Researcher: The target is flavin reductase (NADPH) from Lentzea aerocolonigenes: MTIEFDRPGAHVTAADHRALMSLFPTGVAVITAIDEAGTPHGMTCTSLTSVTLDPPTLLVCLNRASGTLHAVRGGRFGVNLLHARGRRAAEVFSTAVQDRFGEVRWEHSDVTGMPWLAEDAHAFAGCVVRKSTVVGDHEIVLGEVHEVVREHDLPLLYGMREFAVWTPEG

The starting binder is a nanobody: EVQLVESGGGLVQAGGSLRLFCAASGFTTGNYTMAWLRQAPGKRREWVAMIISDGTAFYADSVKDRFTISRDNAKNTVSLQMNSLKPEDTAIYFCAAVNFSSRYSTRTETHWGQGTQVTVSS

This is the structural model for those sequences.
């Protein structure tokens, strides 16, 4: 499915849009998948949201040029929610590092078999692709959640173009 | 009360076939994600295959086109047909089930069987 926008006239600039989104802090995830040759792929992603609970479903938005999206089209992917100490992993999976998976400790998850960043993630979801929709240079991917691993750690945050840590007021 | 019992393991010559079964009690497999994993001596547990509620199946690259996971709702079992077996397939094979839909639990739990030995001789 492809969504196209037909917008004659004036538009909000890309710079304005980026500035707006920087004012909306998020958690930080690394989306992982395994390609048809068995090679792991991953990319840092902040475009993650919950969709519904029945069945448990989330979405992620991935650049269509990425090798990670190619691997996701195999039908499964992992969502690694990074903990506060996981900034380095966020940077590794967002830059041109030759061997990203050599820079982190990871293993195949038990049920979905997707790469789990066991030392950098405070939570992991193994997902099965249900639907995807092309929007310009990105693809919205709907994932049904089939595996969850949770730890007791504080999340890594990103907003105002900076990494931060959650500091609850008590 | 949730139990998974594997069976069908044994000794087989390279190139041969085996079919493993996972019998479930205390729940209905049709509503659960089911998986097969294996562990060879001295190795980490390795993901092999999974099947979700609508029958869609996924496989590790090392077993693709040789292994088939399937579900029999009438018998409440999941099976793994293993063809063209190789010595490197030698392992203890485990069945696993994951419950995602519990209204009364804040945790997803993976349930494991005790495993069944598969030995492939050259």
């Amino acid at each position: 499915m492809t969504i196209e926008f037909d917008r004659p006239g004036a538009h909000v600039t890309a710079a304005d849009h980026r500035a707006l989104m920087s004012l909306f802090p998020t958690g930080v995830a690394v989306i992982t998948a395994i390609d048809e040759a068995g090679t792991p792929h991953g990319m840092t992603c902040t475009s993650l949201t919950s969709v519904t609970l029945d069945p448990p479903t989330l979405l992620v938005c991935l650049n269509r040029a990425s090798g990670t999206l190619h691997a996701v089209r195999g039908g499964r992917f992992g969502v690694n929610l990074l903990h506060a100490r996981g900034r380095r992993a966020a940077e590794v999976f967002s830059t041109a590092v030759q061997d990203r998976f050599g820079e982190v400790r990871w293993e195949h998850s038990d049920v979905t078999g997707m790469p789990w960043l066991a030392e950098d993630a405070h939570a992991f979801a193994g997902c099965v692709v249900r639907k995807s929709t092309v929007v310009g240079d990105h693809e919205i991917v709907l994932g049904e959640v089939h595996e969850v691993v949770r730890e007791h750690d504080l999340p890594l945050l990103y907003g105002m173009r900076e990494f931060a840590v959650w500091t609850p007021e008590g | 009360e949730v139990q998974l019992v594997e069976s069908g393991g044994g000794l087989v010559q390279a190139g041969g076939s085996l079919r493993l079964f996972c019998a479930a009690s205390g729940f209905t497999t049709g509503n659960y994600t089911m998986a097969w994993l294996r562990q060879a001596p001295g190795k980490r547990r390795e993901w092999v295959a999974m099947i979700i509620s609508d029958g869609t199946a996924f496989y590790a690259d090392s077993v693709k086109d040789r292994f088939t996971i399937s579900r029999d709702n009438a018998k409440n079992t999941v099976s793994l047909q293993m063809n063209s077996l190789k010595p490197e397939d030698t392992a203890i094979y485990f069945c696993a089930a994951v419950n995602f839909s519990s209204r009364y639990s804040t945790r997803t739990e993976t349930h494991w069987g005790q495993g069944t030995q598969v030995t492939v001789s050259s």

Where does it sit?

Modeller: On the target's D110–T112 loop and nearby strands carrying R76, V128, R130 and H146–R150. Numbering the nanobody sequentially, its framework residues L37, W47 and W112 meet that loop. In CDR1, T33 hydrogen-bonds to target H146. In CDR2, D54 forms a salt bridge with target R130, and F58 lies against target G75, R76 and V128. These structures, and every verdict on whether a swap helps, harms or preserves binding, are computed rather than measured.

Researcher: What happens with I52T, T106N, R107K and T108A in the binder?

Modeller: The design ranks far lower than the start. I52 had rested against target V128 and H146, while the three CDR3 residues grazed target R150. No reliable pose emerges, so the loss cannot be traced to one swap.

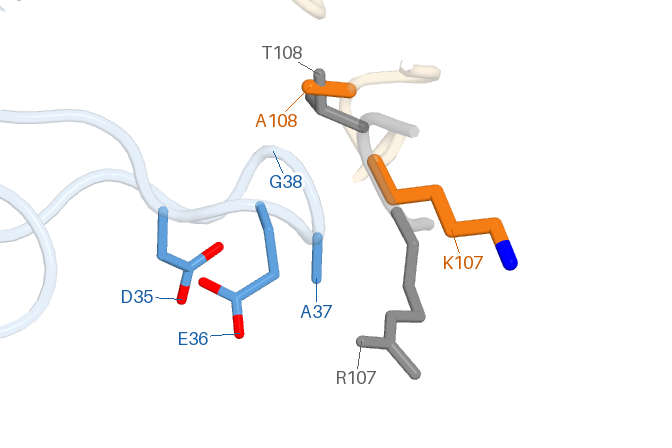
R107K and T108A near target D35, E36 and A37, with the old binder overlaid on the new pose, old side chains gray, new ones orange and target residues blue. Throughout, dashed lines are the polar contacts of just the one model drawn; a bond that most other predictions lack is treated as absent in the text.

Researcher: And I52T with F100Y, T106S and R107E?

Modeller: That is predicted to weaken binding greatly, so the start remains the incumbent. F100 had contacted target H146 and E147. The swaps add a hydroxyl to that ring and reverse the charge at 107, but the new placement is too uncertain to show what matters.

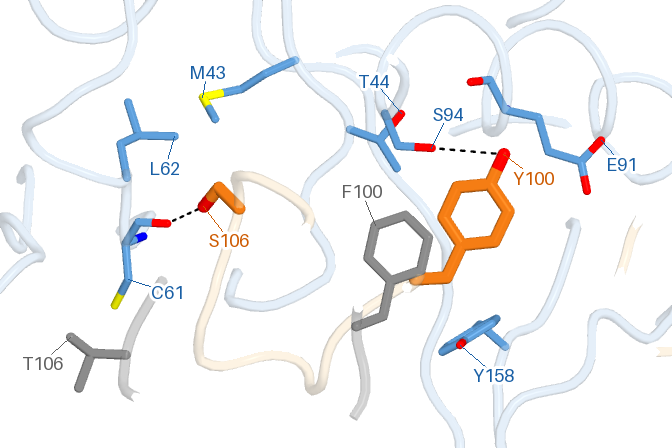
F100Y and T106S, overlaid in the new pose near target M43, E91 and Y158.

Researcher: What about T28A, G30N and V98F?

Modeller: This design ranks higher and becomes the incumbent. Positions 28 and 30 in CDR1 make no lasting target contact before or after. In CDR3, F98 leans on target V111 as valine did. The larger ring may bury more nonpolar surface, though its effect is not isolated.

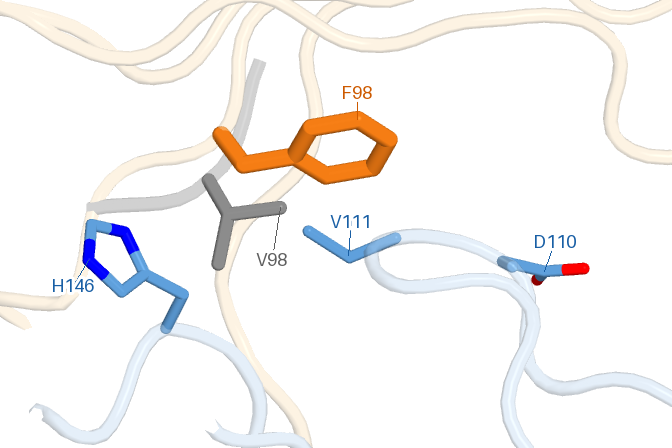
V98F beside target D110, V111 and H146.

Researcher: Suppose we add T29S, M34A, I52T and Y104D.

Modeller: Together they are predicted to stabilize the complex greatly, and all are carried forward. T52 keeps target H146 but lets go of V128, and binder F100 gains target P56. D104, in CDR3, now brushes target R150, where opposite charges may help. Positions 29 and 34 have no steady contact, so any effect is probably through CDR1 shape. I52T also appeared in both designs that fell, which shows why a group's verdict cannot be assigned to each member.

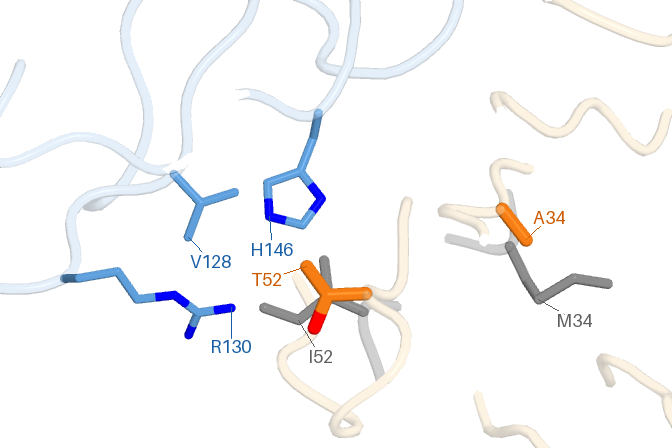
I52T and M34A with target V128, R130 and H146.

Researcher: How do N31S, R107K and E109Y fare?

Modeller: The design ranks slightly higher and takes over as incumbent. None of the new side chains holds a target contact. R107 had come to rest on target W116 and V149, which lysine gives up. Binder F100 loses target P56, while binder T110 gains target V111. These contacts do not clearly explain the small gain.

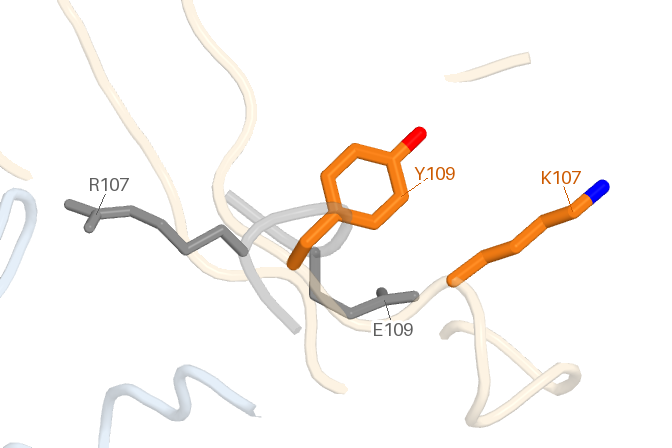
R107K and E109Y, overlaid in the new pose, with no target residue near enough to draw.

Researcher: What do M50Q, T52L and F58N do to CDR2?

Modeller: They are predicted to destabilize the complex severely. M50 had touched target T112, T52 had met target H146, and F58 had covered target G75, R76 and V128. Polar amides at 50 and 58 may replace that nonpolar packing poorly, but there is no dependable pose to confirm it.

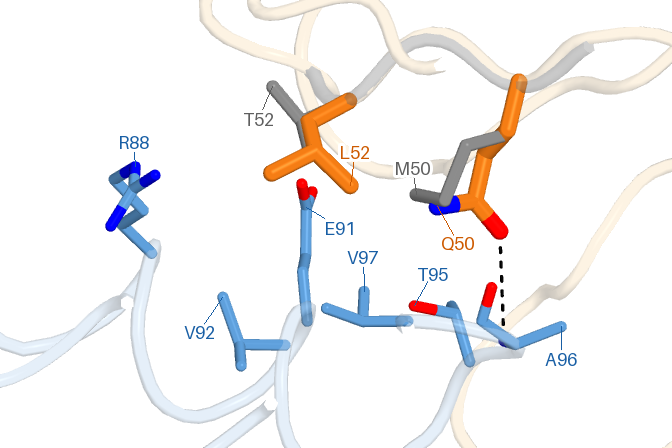
M50Q and T52L, overlaid in the new pose near target R88, E91 and V92.

Researcher: And T52S, F58L, F98S and T110Y?

Modeller: Much weaker binding is predicted, with no settled placement. In the incumbent, F98 lies along target H146, E147 and V148. This design removes that ring and the one at 58, trims position 52, and adds bulk beside target V111. Lost aromatic packing is one plausible cause.

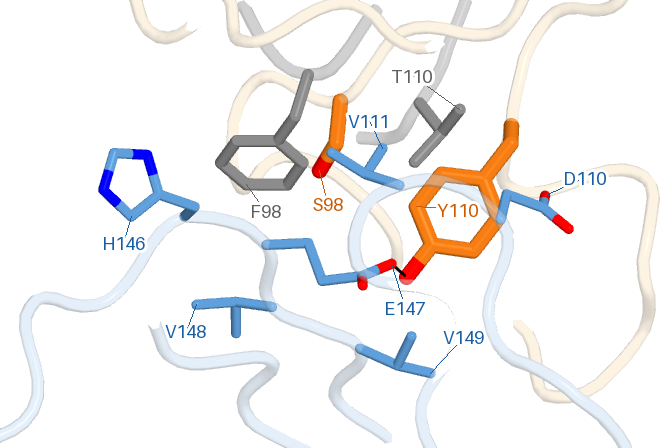
F98S and T110Y with target D110, V111 and H146–V149.

Researcher: What comes of M50Y, F58E and F100Q?

Modeller: It ranks far below the incumbent, and its pose is uncertain. F100 was only skimming target H146, so I suspect the other swaps more. Tyrosine may crowd target T112, and glutamate would replace a broad ring with a charge, which could be costly even beside target R76.

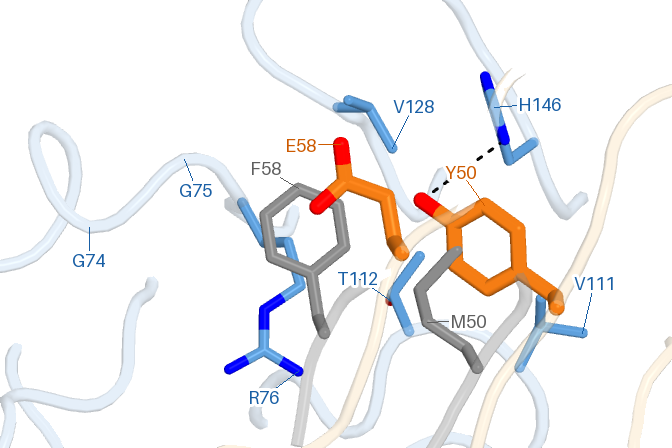
M50Y and F58E with target G75, R76, T112 and V128.

Researcher: How about T52I, F98Y and F100Y?

Modeller: The ranking is essentially unchanged, and the incumbent stays. I52 regains target V128, Y98 keeps the same strand contacts, and Y100 sits more fully on target H146. Binder R44 and R45 form salt bridges with target E107 and D110, though R44 also nears the like charge of target R105. Position 98 seems to accept either ring.

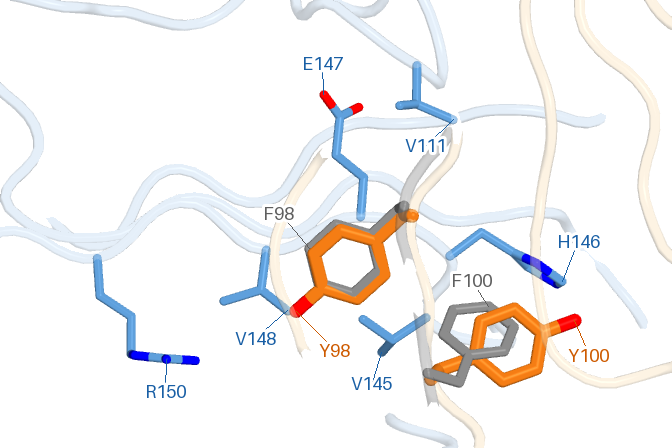
F98Y and F100Y with target V111, H146, E147 and V148.

Researcher: And F100Y alongside A28P and T56I?

Modeller: This one ranks lower. Y100 hydrogen-bonds to target H146 and its backbone, and binder K64 pairs with target E36. Binder F98 picks up target V111 as T110 loses it. However, isoleucine cannot keep the hydrogen bond from T56, in CDR2, to target R130. That loss may outweigh the gains, or P28, still clear of the target, may distort CDR1.

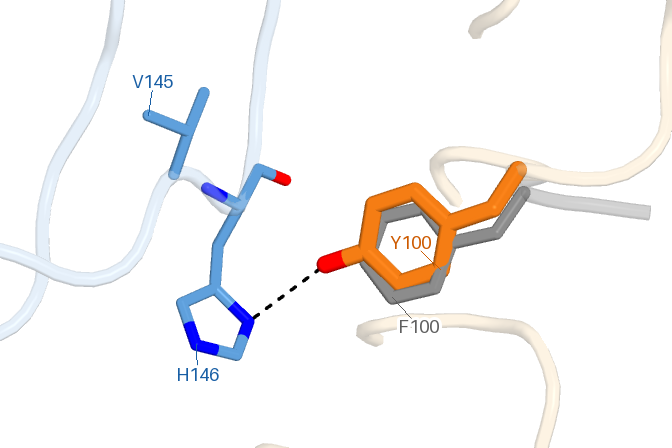
F100Y beside target V145 and H146.

Researcher: What do F98E, S105P and K107E give?

Modeller: A large predicted destabilization, without a trustworthy pose. Glutamate at 98 would trade ring packing for a negative charge near target E147. The S105 backbone had hydrogen-bonded to target R150, and proline could disturb that geometry. K107 had no stable contact to lose.

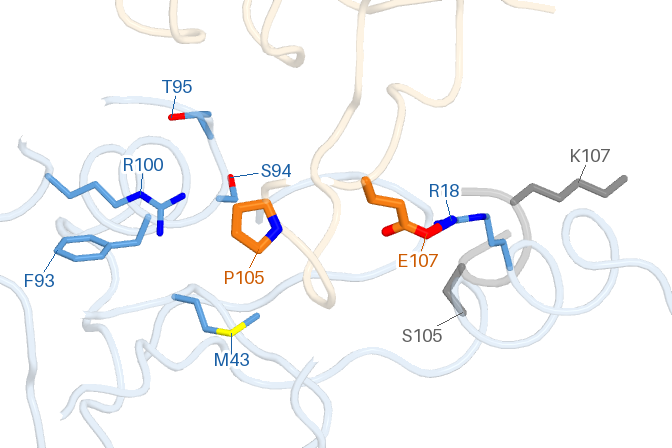
S105P and K107E, overlaid in the new pose near target R18, F93 and R100.

Researcher: Consider N30G, F98S, T106P and K107T.

Modeller: The design ranks far lower and cannot be placed with confidence. Of the replaced residues, only F98 had steadily touched the target, which points to the missing ring. Glycine and proline could also reshape the loops.

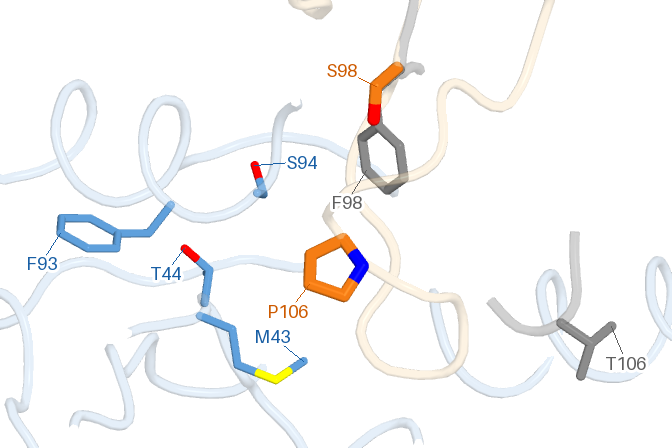
T106P and F98S, overlaid in the new pose near target M43, T44, F93 and S94.

Researcher: What if F98S comes with T56R and S105K?

Modeller: Binding is predicted to weaken sharply. S98 touches target V111 and hydrogen-bonds to the target H146 backbone, but the ring's packing along the strand is gone. R56 pairs with target E144, while both the hydrogen bond from position 56 and the salt bridge from D54 to target R130 disappear. K105 merely grazes target R150. New packing by binder M50, T52 and F100 apparently does not compensate.

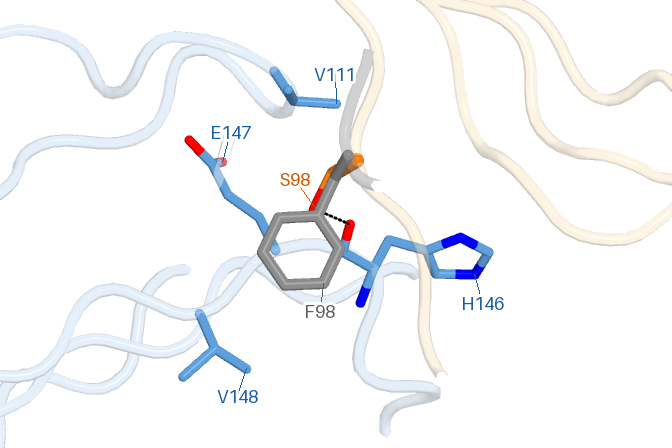
F98S with target V111, H146, E147 and V148.

Researcher: And N30R, T56I, F100Y and S105R?

Modeller: That also ranks far lower. Its contacts are unknown, so any explanation is tentative. Isoleucine lacks the hydroxyl that T56 offered target R130, and arginine at 105 could be repelled by target R150.

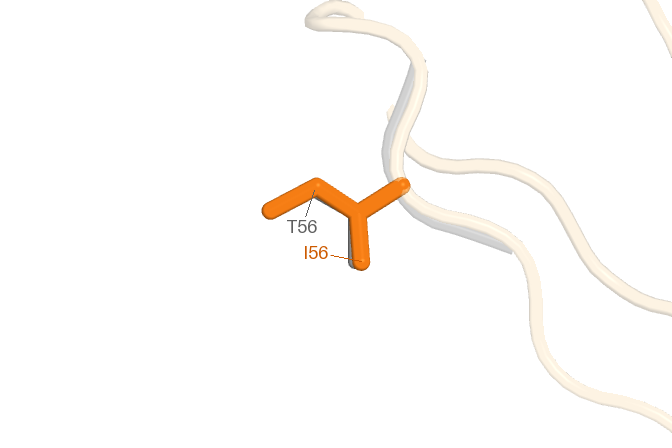
T56I, overlaid in the new pose, with no target residue near enough to draw.

Researcher: What about S31D, A34M, D54E and T56N?

Modeller: They are predicted to destabilize the complex substantially, and no reliable pose results. D54 and T56 had both held target R130. Their replacements keep the charge and polarity but change the reach, which may matter there. Positions 31 and 34 had no steady contact, although restoring M34 could undo an indirect benefit.

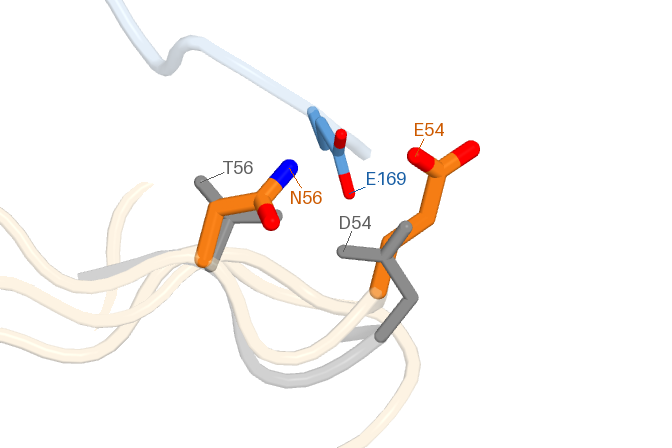
D54E and T56N, overlaid in the new pose near target E169.

Researcher: Which design is best overall?

Modeller: The incumbent carrying T28A, T29S, G30N, N31S, M34A, I52T, V98F, Y104D, R107K and E109Y. It ranks far higher than the start, and its interface is confidently predicted. Its sequence is: EVQLVESGGGLVQAGGSLRLFCAASGFASNSYTAAWLRQAPGKRREWVAMITSDGTAFYADSVKDRFTISRDNAKNTVSLQMNSLKPEDTAIYFCAAFNFSSRDSTKTYTHWGQGTQVTVSS

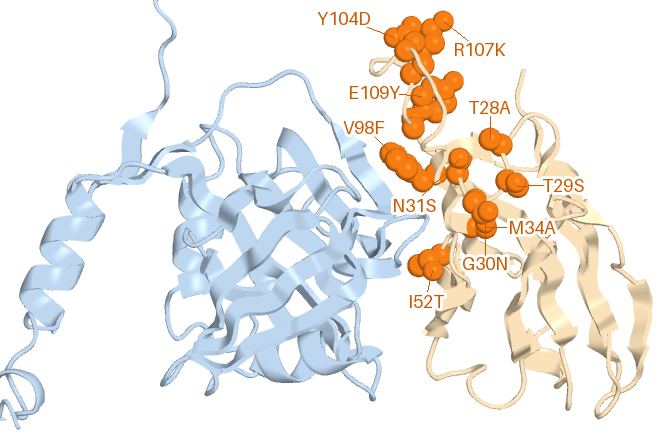
The whole complex, with the target pale blue, the binder pale orange and side chains that differ from the start as orange spheres.

Researcher: So what does this target want from a binder?

Modeller: The predictions favor aromatic rings at binder 58, over target G75, R76 and V128, and at binder 98, along target H146–V148, where phenylalanine or tyrosine appears to serve. They favor D54 and T56 as short polar partners for target R130, methionine at 50 against target T112, and S105 with its backbone at target R150. Position 52 accommodates threonine or isoleucine beside target H146. Binder T33, A35, L37, W47 and W112 hold the target's D110–T112 loop, though none was varied.

Designs rank lower when they remove the ring at 58 or 98, alter the partners of target R130, or put proline or a positive charge at 105. Extra hydrogen bonds or salt bridges elsewhere do not guarantee a gain. Since the swaps came in groups, each of these preferences remains an inference.